User: Here is the target, a dUTPase: MNLKKLFELQRQLDERIEQEHPRQDGEDRLEKKILALAVEVGELANETRCFKFWSVKPPSEQAVILEEYADVLRFGLSIGLDILDEMYLDFFPFHWDNITRQFIEIFARIGELGFVIKTGGKRWIKYEYEQLMRLIFGLAPLLGFTWEQVMDAYLRKNAINYERQDSGVY

And here is the starting minibinder: MIDVESVTLEDFERIAEEEDNPILKKIVKNFRYLAKNGGDEEIMASLIKKVGEALKEGDTDKLLDLLSELDYEVYIAHQSNQ

Predicted complex (target, then binder):
């Protein structure tokens, strides 16, 4: 997986969003992105239904789950663009034993990141971001996705935004 | 005062609670996992000394580097138990 390419693609998307939705004076979008990431992780968990021991309903179709995963990845990369000086991460994907534990650990790291962006130094913020992203990337194989599938889904979402921009729809 | 040659995980546990040090708390959590899940004893002993040195020097960046190193060891131990 080419993280440098992913960050570059995300930078282009974020720049288009900024042009279409210029930030207001004093607006802190980093906190909003962290909250948006938490919401998207929750939506992804809902599609897996991994925690619903009271229901026999099966998980959503893999295509739906993959679409939600791509949304999670998009916000994760966008946060990185706000906090990293270099688009280099010193980590490896990691997953725990099961999907439910993985989601719990991801939520815990989102909380840690949200805390340290206000109180931590740059090195500590980078550490918490790396821990979060290793879990997000590690979630993909745990859900049954290859990196090729993830990349294709991510590119599809990016292409939709480019097509909208290029066609002059807005 | 930390004696690097004799420092133990129990010392880190005590210091982490007494000083409310969240980085050291994470370091302790990783050491506990490794002790319980087959972490390499020689690597853990070496890392214990290095954490003691970083604490003595007040070097937070070094503590974060060591924490990252411990995160990797947790990954290796976890994969070995799969």
């Amino acid at each position: 997986m080419n993280l440098k390419k992913l960050f570059e693609l995300q930078r282009q998307l974020d720049e288009r969003i900024e042009q279409e939705h210029p930030r207001q004076d004093g607006e802190d979008r980093l906190e909003k992105k962290i909250l948006a990431l938490a919401v998207e992780v929750g939506e992804l968990a809902n599609e897996t239904r991994c925690f619903k021991f009271w229901s026999v309903k099966p998980p959503s179709e893999q295509a739906v789950i993959l679409e939600e995963y791509a949304d999670v990845l998009r916000f994760g990369l966008s946060i990185g663009l706000d906090i990293l000086d270099e688009m280099y991460l010193d980590f490896f994907p990691f997953h725990w034993d099961n999907i439910t534990r993985q989601f719990i650990e991801i939520f815990a790291r989102i909380g840690e990141l949200g805390f340290v962006i206000k109180t931590g130094g740059k090195r500590w913020i980078k550490y918490e971001y790396e821990q979060l992203m290793r879990l997000i990337f590690g979630l993909a194989p745990l859900l049954g996705f290859t990196w090729e599938q993830v990349m294709d889904a991510y590119l599809r979402k990016n292409a939709i935004n480019y097509e909208r921009q290029d066609s002059g729809v807005y | 005062m930390i004696d690097v040659e004799s420092v133990t995980l129990e010392d880190f546990e005590r210091i982490a609670e007494e000083e409310d040090n969240p980085i050291l708390k994470k370091i302790v959590k990783n050491f506990r996992y490794l002790a319980k899940n087959g972490g390499d004893e020689e690597i853990m002993a070496s890392l214990i000394k290095k954490v003691g040195e970083a604490l003595k020097e007040g070097d937070t960046d070094k503590l974060l580097d060591l924490l990252s190193e411990l995160d990797y060891e947790v990954y290796i131990a976890h994969q070995s138990n799969q």

Where do they meet?

Model: The site combines a target loop, carrying Phe92, Phe94, His95, Trp96 and Asp97, with a helical surface made of Arg109, Glu112, Arg123, Trp124, Tyr127, Glu128, Gln131, Arg134 and Leu135. The binder's fourth helix runs from Arg123 across Tyr127 to the loop, while its second helix meets Trp124 and the two glutamates. All structures here are computed, not measured, and each outcome comes from comparing how a prediction model rates the interfaces.

User: With the starting design as the running best, what does the binder swap Pro22→Tyr do?

Model: The modelled interaction gets weaker, so proline stays. In the second helix, Pro22 rests against the target's Trp124. Tyrosine keeps that contact and adds a hydrogen bond to Glu112, so the contacts alone don't explain the drop.

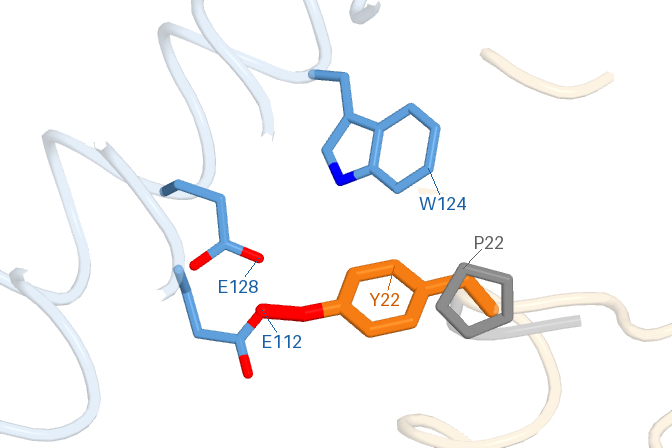
Pro22→Tyr near Glu112, Trp124 and Glu128, with the old side chain gray, the new one orange and target residues blue. Throughout, dashed lines are the polar contacts of just the one model drawn; only those that persist from model to model count as bonds in the text.

User: What about Tyr75→Trp, in the fourth helix?

Model: It ranks about level, and tyrosine is kept. Both side chains lie against the target's Phe92 and Phe94, which suggests that either large aromatic can cover this greasy patch.

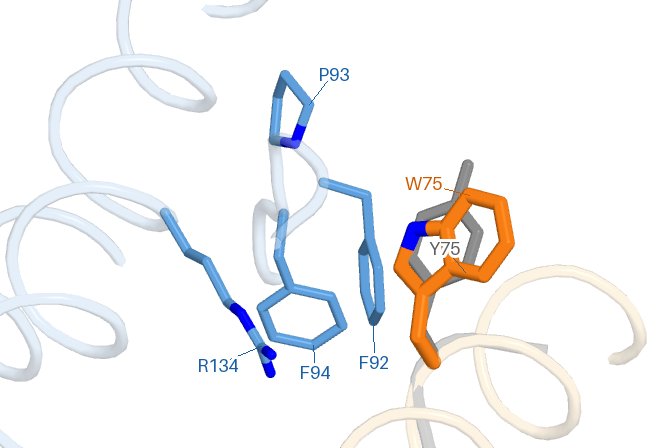
Tyr75→Trp with the target's Phe92, Pro93, Phe94 and Arg134.

User: And Tyr72→Leu, a turn earlier?

Model: The prediction hardly moves, leaving the running best unchanged. Leucine touches the target's Phe92 just as tyrosine does, so that contact doesn't seem to need a ring.

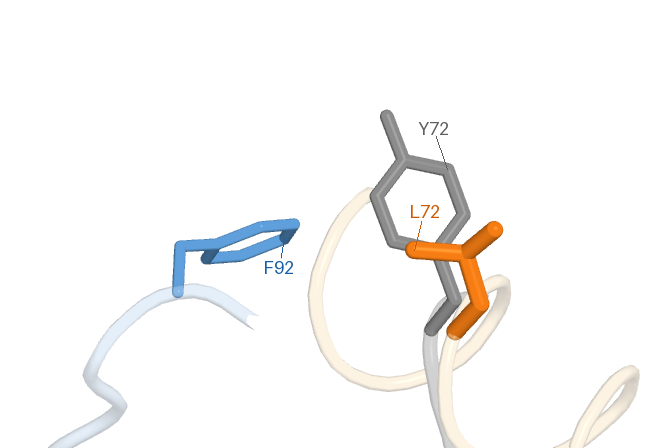
Tyr72→Leu beside the target's Phe92.

User: How does Leu64→Val fare?

Model: It is roughly a tie by the score, so leucine remains. Early in the fourth helix, the shorter valine still reaches the target's Arg123, Trp124 and Tyr127. The binder's Tyr75 loses touch with Phe92, at no evident cost.

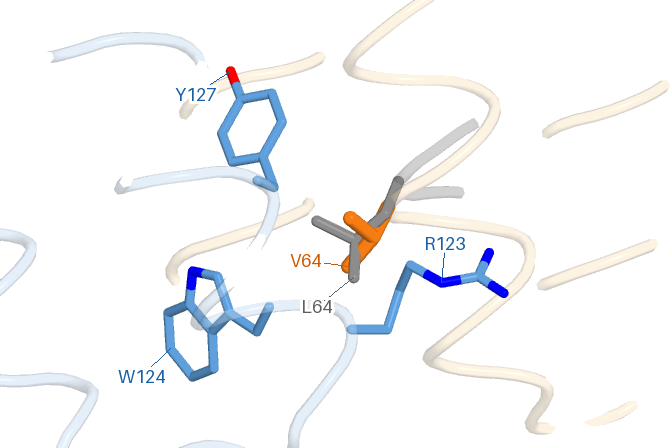
Leu64→Val among the target's Arg123, Trp124 and Tyr127.

User: What happens with Lys26→Leu, in the second helix?

Model: It comes out far behind in the prediction and is dropped. Lys26 forms salt bridges with the target's Glu112 and Glu128, despite the like charge of Arg109 nearby. With leucine, the binder cannot be placed reliably at all. The lysine probably anchors this helix to the acidic pair, which an uncharged side chain cannot do.

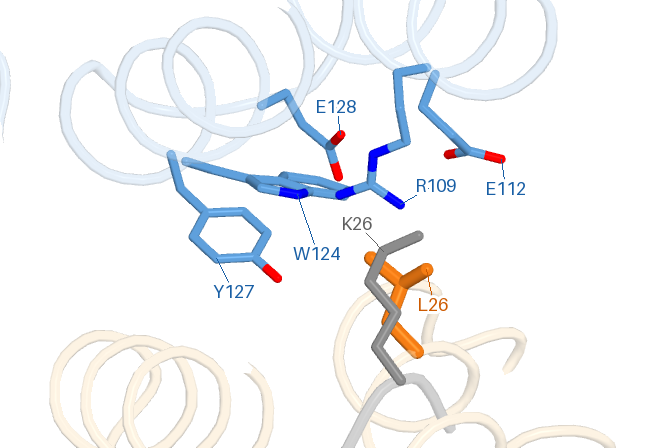
Lys26→Leu with the target's Arg109, Glu112, Trp124, Tyr127 and Glu128.

User: What does Tyr72→Asp do?

Model: This swap is predicted to boost binding, and the variant becomes the running best. Where tyrosine leans on the target's Phe92, aspartate makes a salt bridge with Arg134, a likely source of the gain. The rest of the binder adjusts too: Ser68 meets Tyr127, and Tyr75 trades Phe92 for Trp96 and Arg134. Tyr33 leaves Trp96, and His78 loses its hydrogen bond to the His95 backbone.

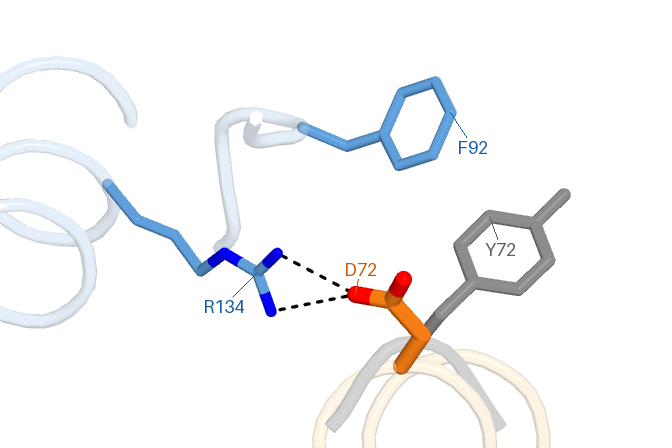
Tyr72→Asp with the target's Phe92 and Arg134.

User: With Asp72 in place, what about Gln79→Ala?

Model: The modelled interaction is about as strong as before, and glutamine stays. Late in the fourth helix, Gln79 touches the target's Phe94, whereas alanine has no lasting partner. That contact appears dispensable.

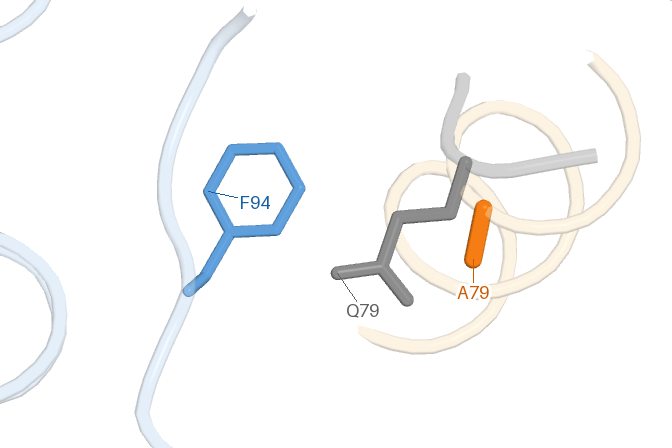
Gln79→Ala near the target's Phe94.

User: And its neighbour, His78→Ile?

Model: It ranks higher and takes over as the running best. Histidine lies against the target's Phe94 and Trp96 and hydrogen-bonds to Asp97. Isoleucine gives up the bond but keeps both rings, which plausibly prefer a fully nonpolar partner. Meanwhile, the binder's terminal Gln82 reaches Trp96 and bonds to the His95 backbone, Tyr75 regains Phe92, and Gln79 slips off Phe94.

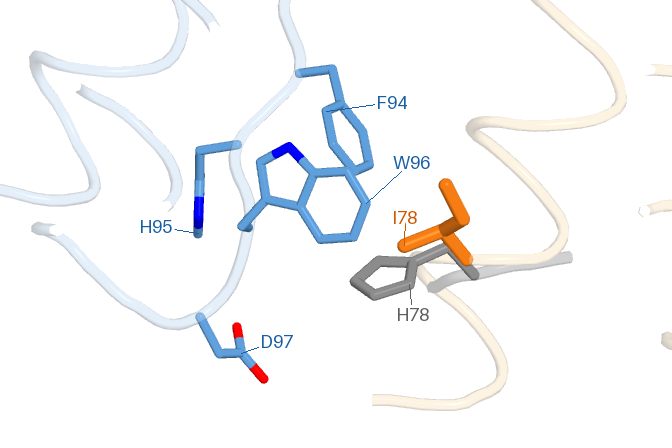
His78→Ile with the target's Phe94, His95, Trp96 and Asp97.

User: How does Asp72→Glu compare?

Model: Glutamate is inferior by the score, so aspartate is retained. In the running best, Asp72 now touches the target's Phe92 as well as pairing with Arg134. Glutamate keeps only the salt bridge. The binder's Tyr75 also loses Phe92 and Ser68 loses Tyr127, although Tyr75 gains a hydrogen bond to Gln131 and Gln79 returns to Phe94. The extra methylene may disturb how the helix sits.

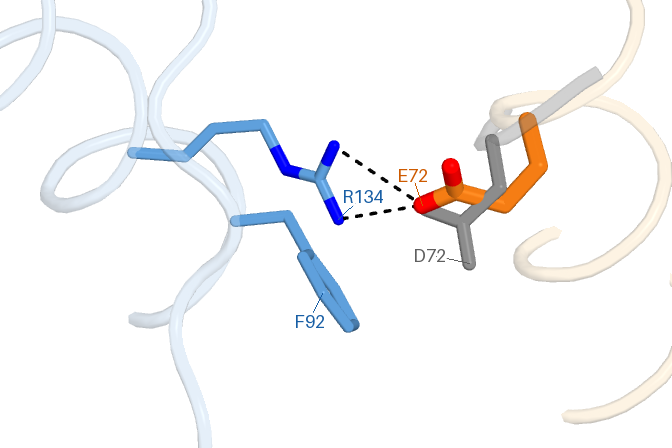
Asp72→Glu with the target's Phe92 and Arg134.

User: What about Tyr75→Val?

Model: The variant falls behind in the prediction and is set aside. Tyrosine spans the target's Phe92, Phe94 and Arg134, but valine reaches only the phenylalanines, probably because it is too short. The binder's Gln82 also loses its bond to the His95 backbone, while Gln79 picks up Phe94.

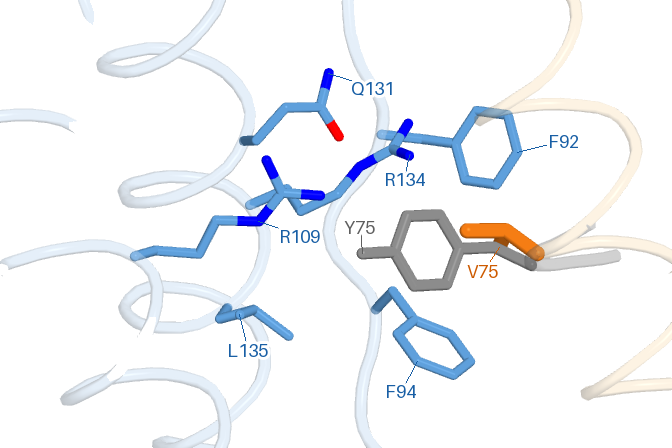
Tyr75→Val amid target residues including Phe92, Phe94, Arg134 and Leu135.

User: What comes of Asp71→Thr, midway along the fourth helix?

Model: The modelled interaction gets stronger, making this the running best. Both residues lie against the target's Tyr127 and hydrogen-bond to it. Elsewhere, the binder's Tyr75 gains Leu135 and Leu64 loses Tyr127. The direct contacts don't account for the gain, though a neutral hydroxyl may be cheaper to bury than a carboxylate.

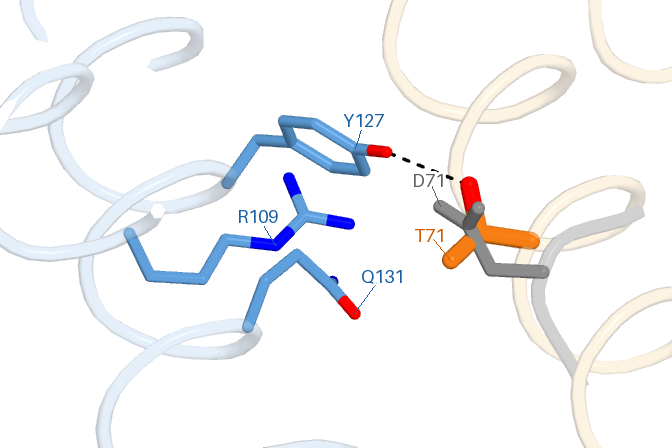
Asp71→Thr with the target's Arg109, Tyr127 and Gln131.

User: What does Asp72→Glu do with Thr71 next door?

Model: It ranks far lower, and aspartate stays. Again glutamate holds the target's Arg134 but loses Phe92. The binder's Thr71 no longer nestles against Tyr127, and Tyr75 comes away from Phe92 and Trp96. Since the charge is the same, side-chain length seems to be what matters.

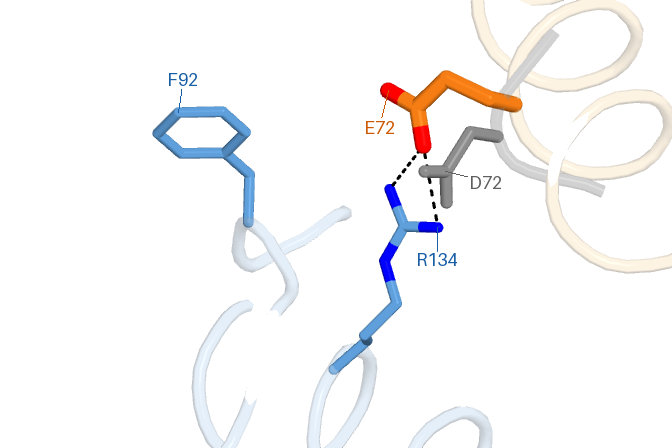
Asp72→Glu in the Thr71 design, with the target's Phe92 and Arg134.

User: And Gln79→Pro?

Model: It is predicted to diminish binding sharply, so it is not kept. Gln79 only grazes the target's Phe94 and His95, yet with proline no dependable arrangement of the complex emerges. Because alanine is tolerated here, the backbone is the likelier cause. Proline lacks the amide hydrogen a helix needs and may distort the stretch carrying the binder's Tyr75 and Ile78.

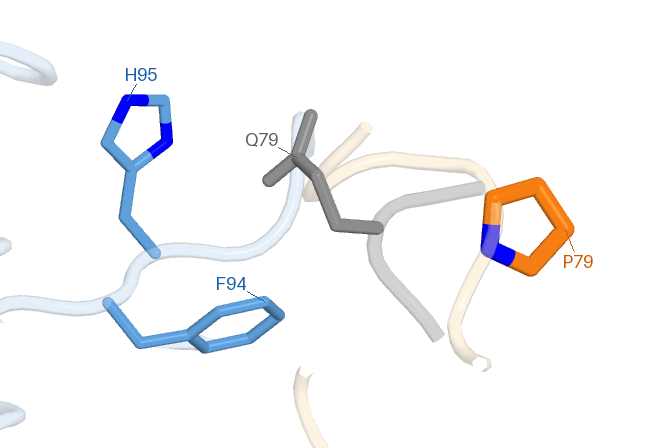
Gln79→Pro laid onto the earlier design's pose, near the target's Phe94 and His95.

User: How about Tyr75→Ile?

Model: Isoleucine comes out behind in the prediction, leaving tyrosine in place. Tyr75 now touches the target's Phe92, Phe94, Trp96, Arg134 and Leu135. Isoleucine misses Trp96 and Leu135, and the binder's Ile76 loses Phe92. Taken with the valine and tryptophan variants, this suggests the position needs the breadth of an aromatic ring.

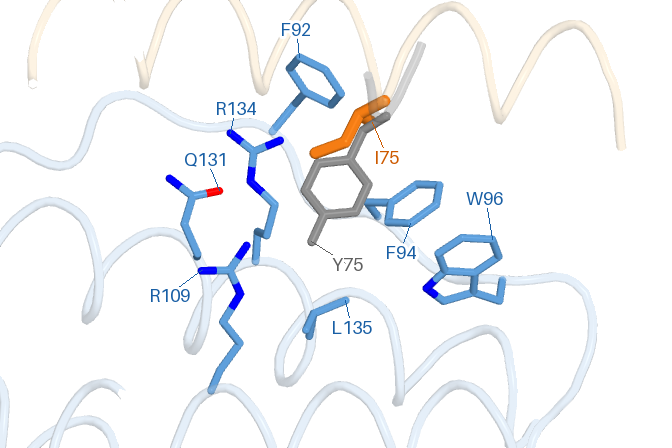
Tyr75→Ile with target residues including Phe92, Phe94, Trp96, Arg134 and Leu135.

User: What does Ala77→Val do?

Model: The ranking is essentially unchanged, and alanine stays. Although this position is in the fourth helix, neither side chain makes sustained contact with the target, so the added bulk likely has little to act on.

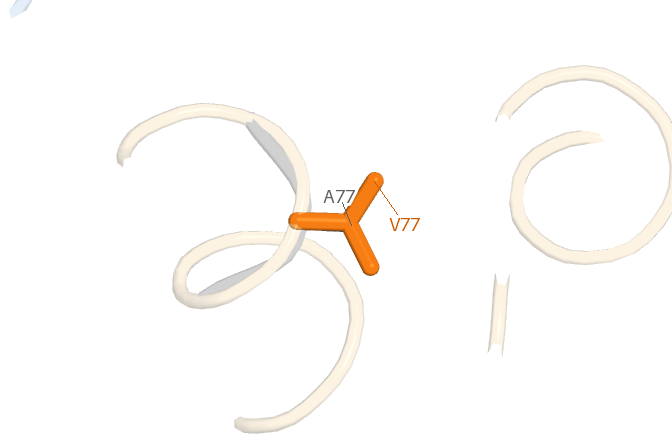
Ala77→Val, with no target residue close enough to be drawn.

User: Which design is best overall?

Model: The one carrying Asp71→Thr + Tyr72→Asp + His78→Ile. It ranks far higher than the start, and its interface is predicted with confidence.

Its sequence is: MIDVESVTLEDFERIAEEEDNPILKKIVKNFRYLAKNGGDEEIMASLIKKVGEALKEGDTDKLLDLLSELTDEVYIAIQSNQ

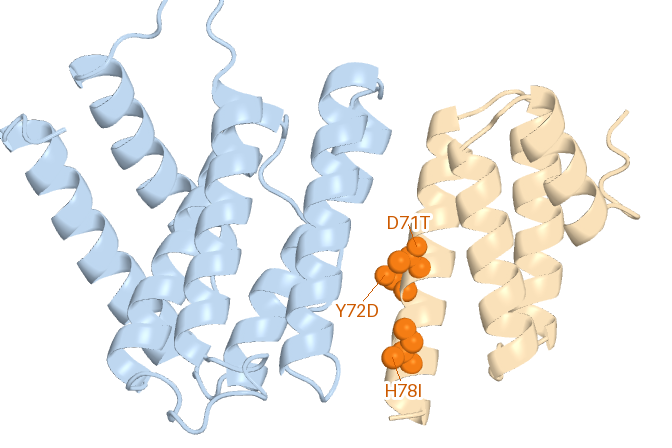
The final complex, with the target pale blue, the binder pale orange and the side chains that differ from the start as orange spheres.

User: So what does this target want from a binder?

Model: The predictions favor well-placed charges around a nonpolar contact surface. The binder's Lys26 supplies a positive charge for the target's Glu112 and Glu128, and Asp72 offers a short acid to Arg134 while staying close to Phe92. Position 75 does best with a large aromatic over the loop's rings, position 78 with nonpolar isoleucine against Phe94 and Trp96, and position 71 with neutral threonine bonding to Tyr127.

Around these, the binder's Pro22, Ile23 and Leu64 cover Trp124, Leu67 and Ser68 flank Tyr127, Asp65 pairs with Arg123, and Gln82 bonds to the loop's backbone, though most of these positions are untested. Conservative changes at 64 and 77, or alanine at 79, make little predicted difference.

The predictions argue against removing the charge at 26, lengthening the acid at 72, shrinking 75 to a branched aliphatic residue, putting tyrosine at 22, or placing proline at 79 inside the helix.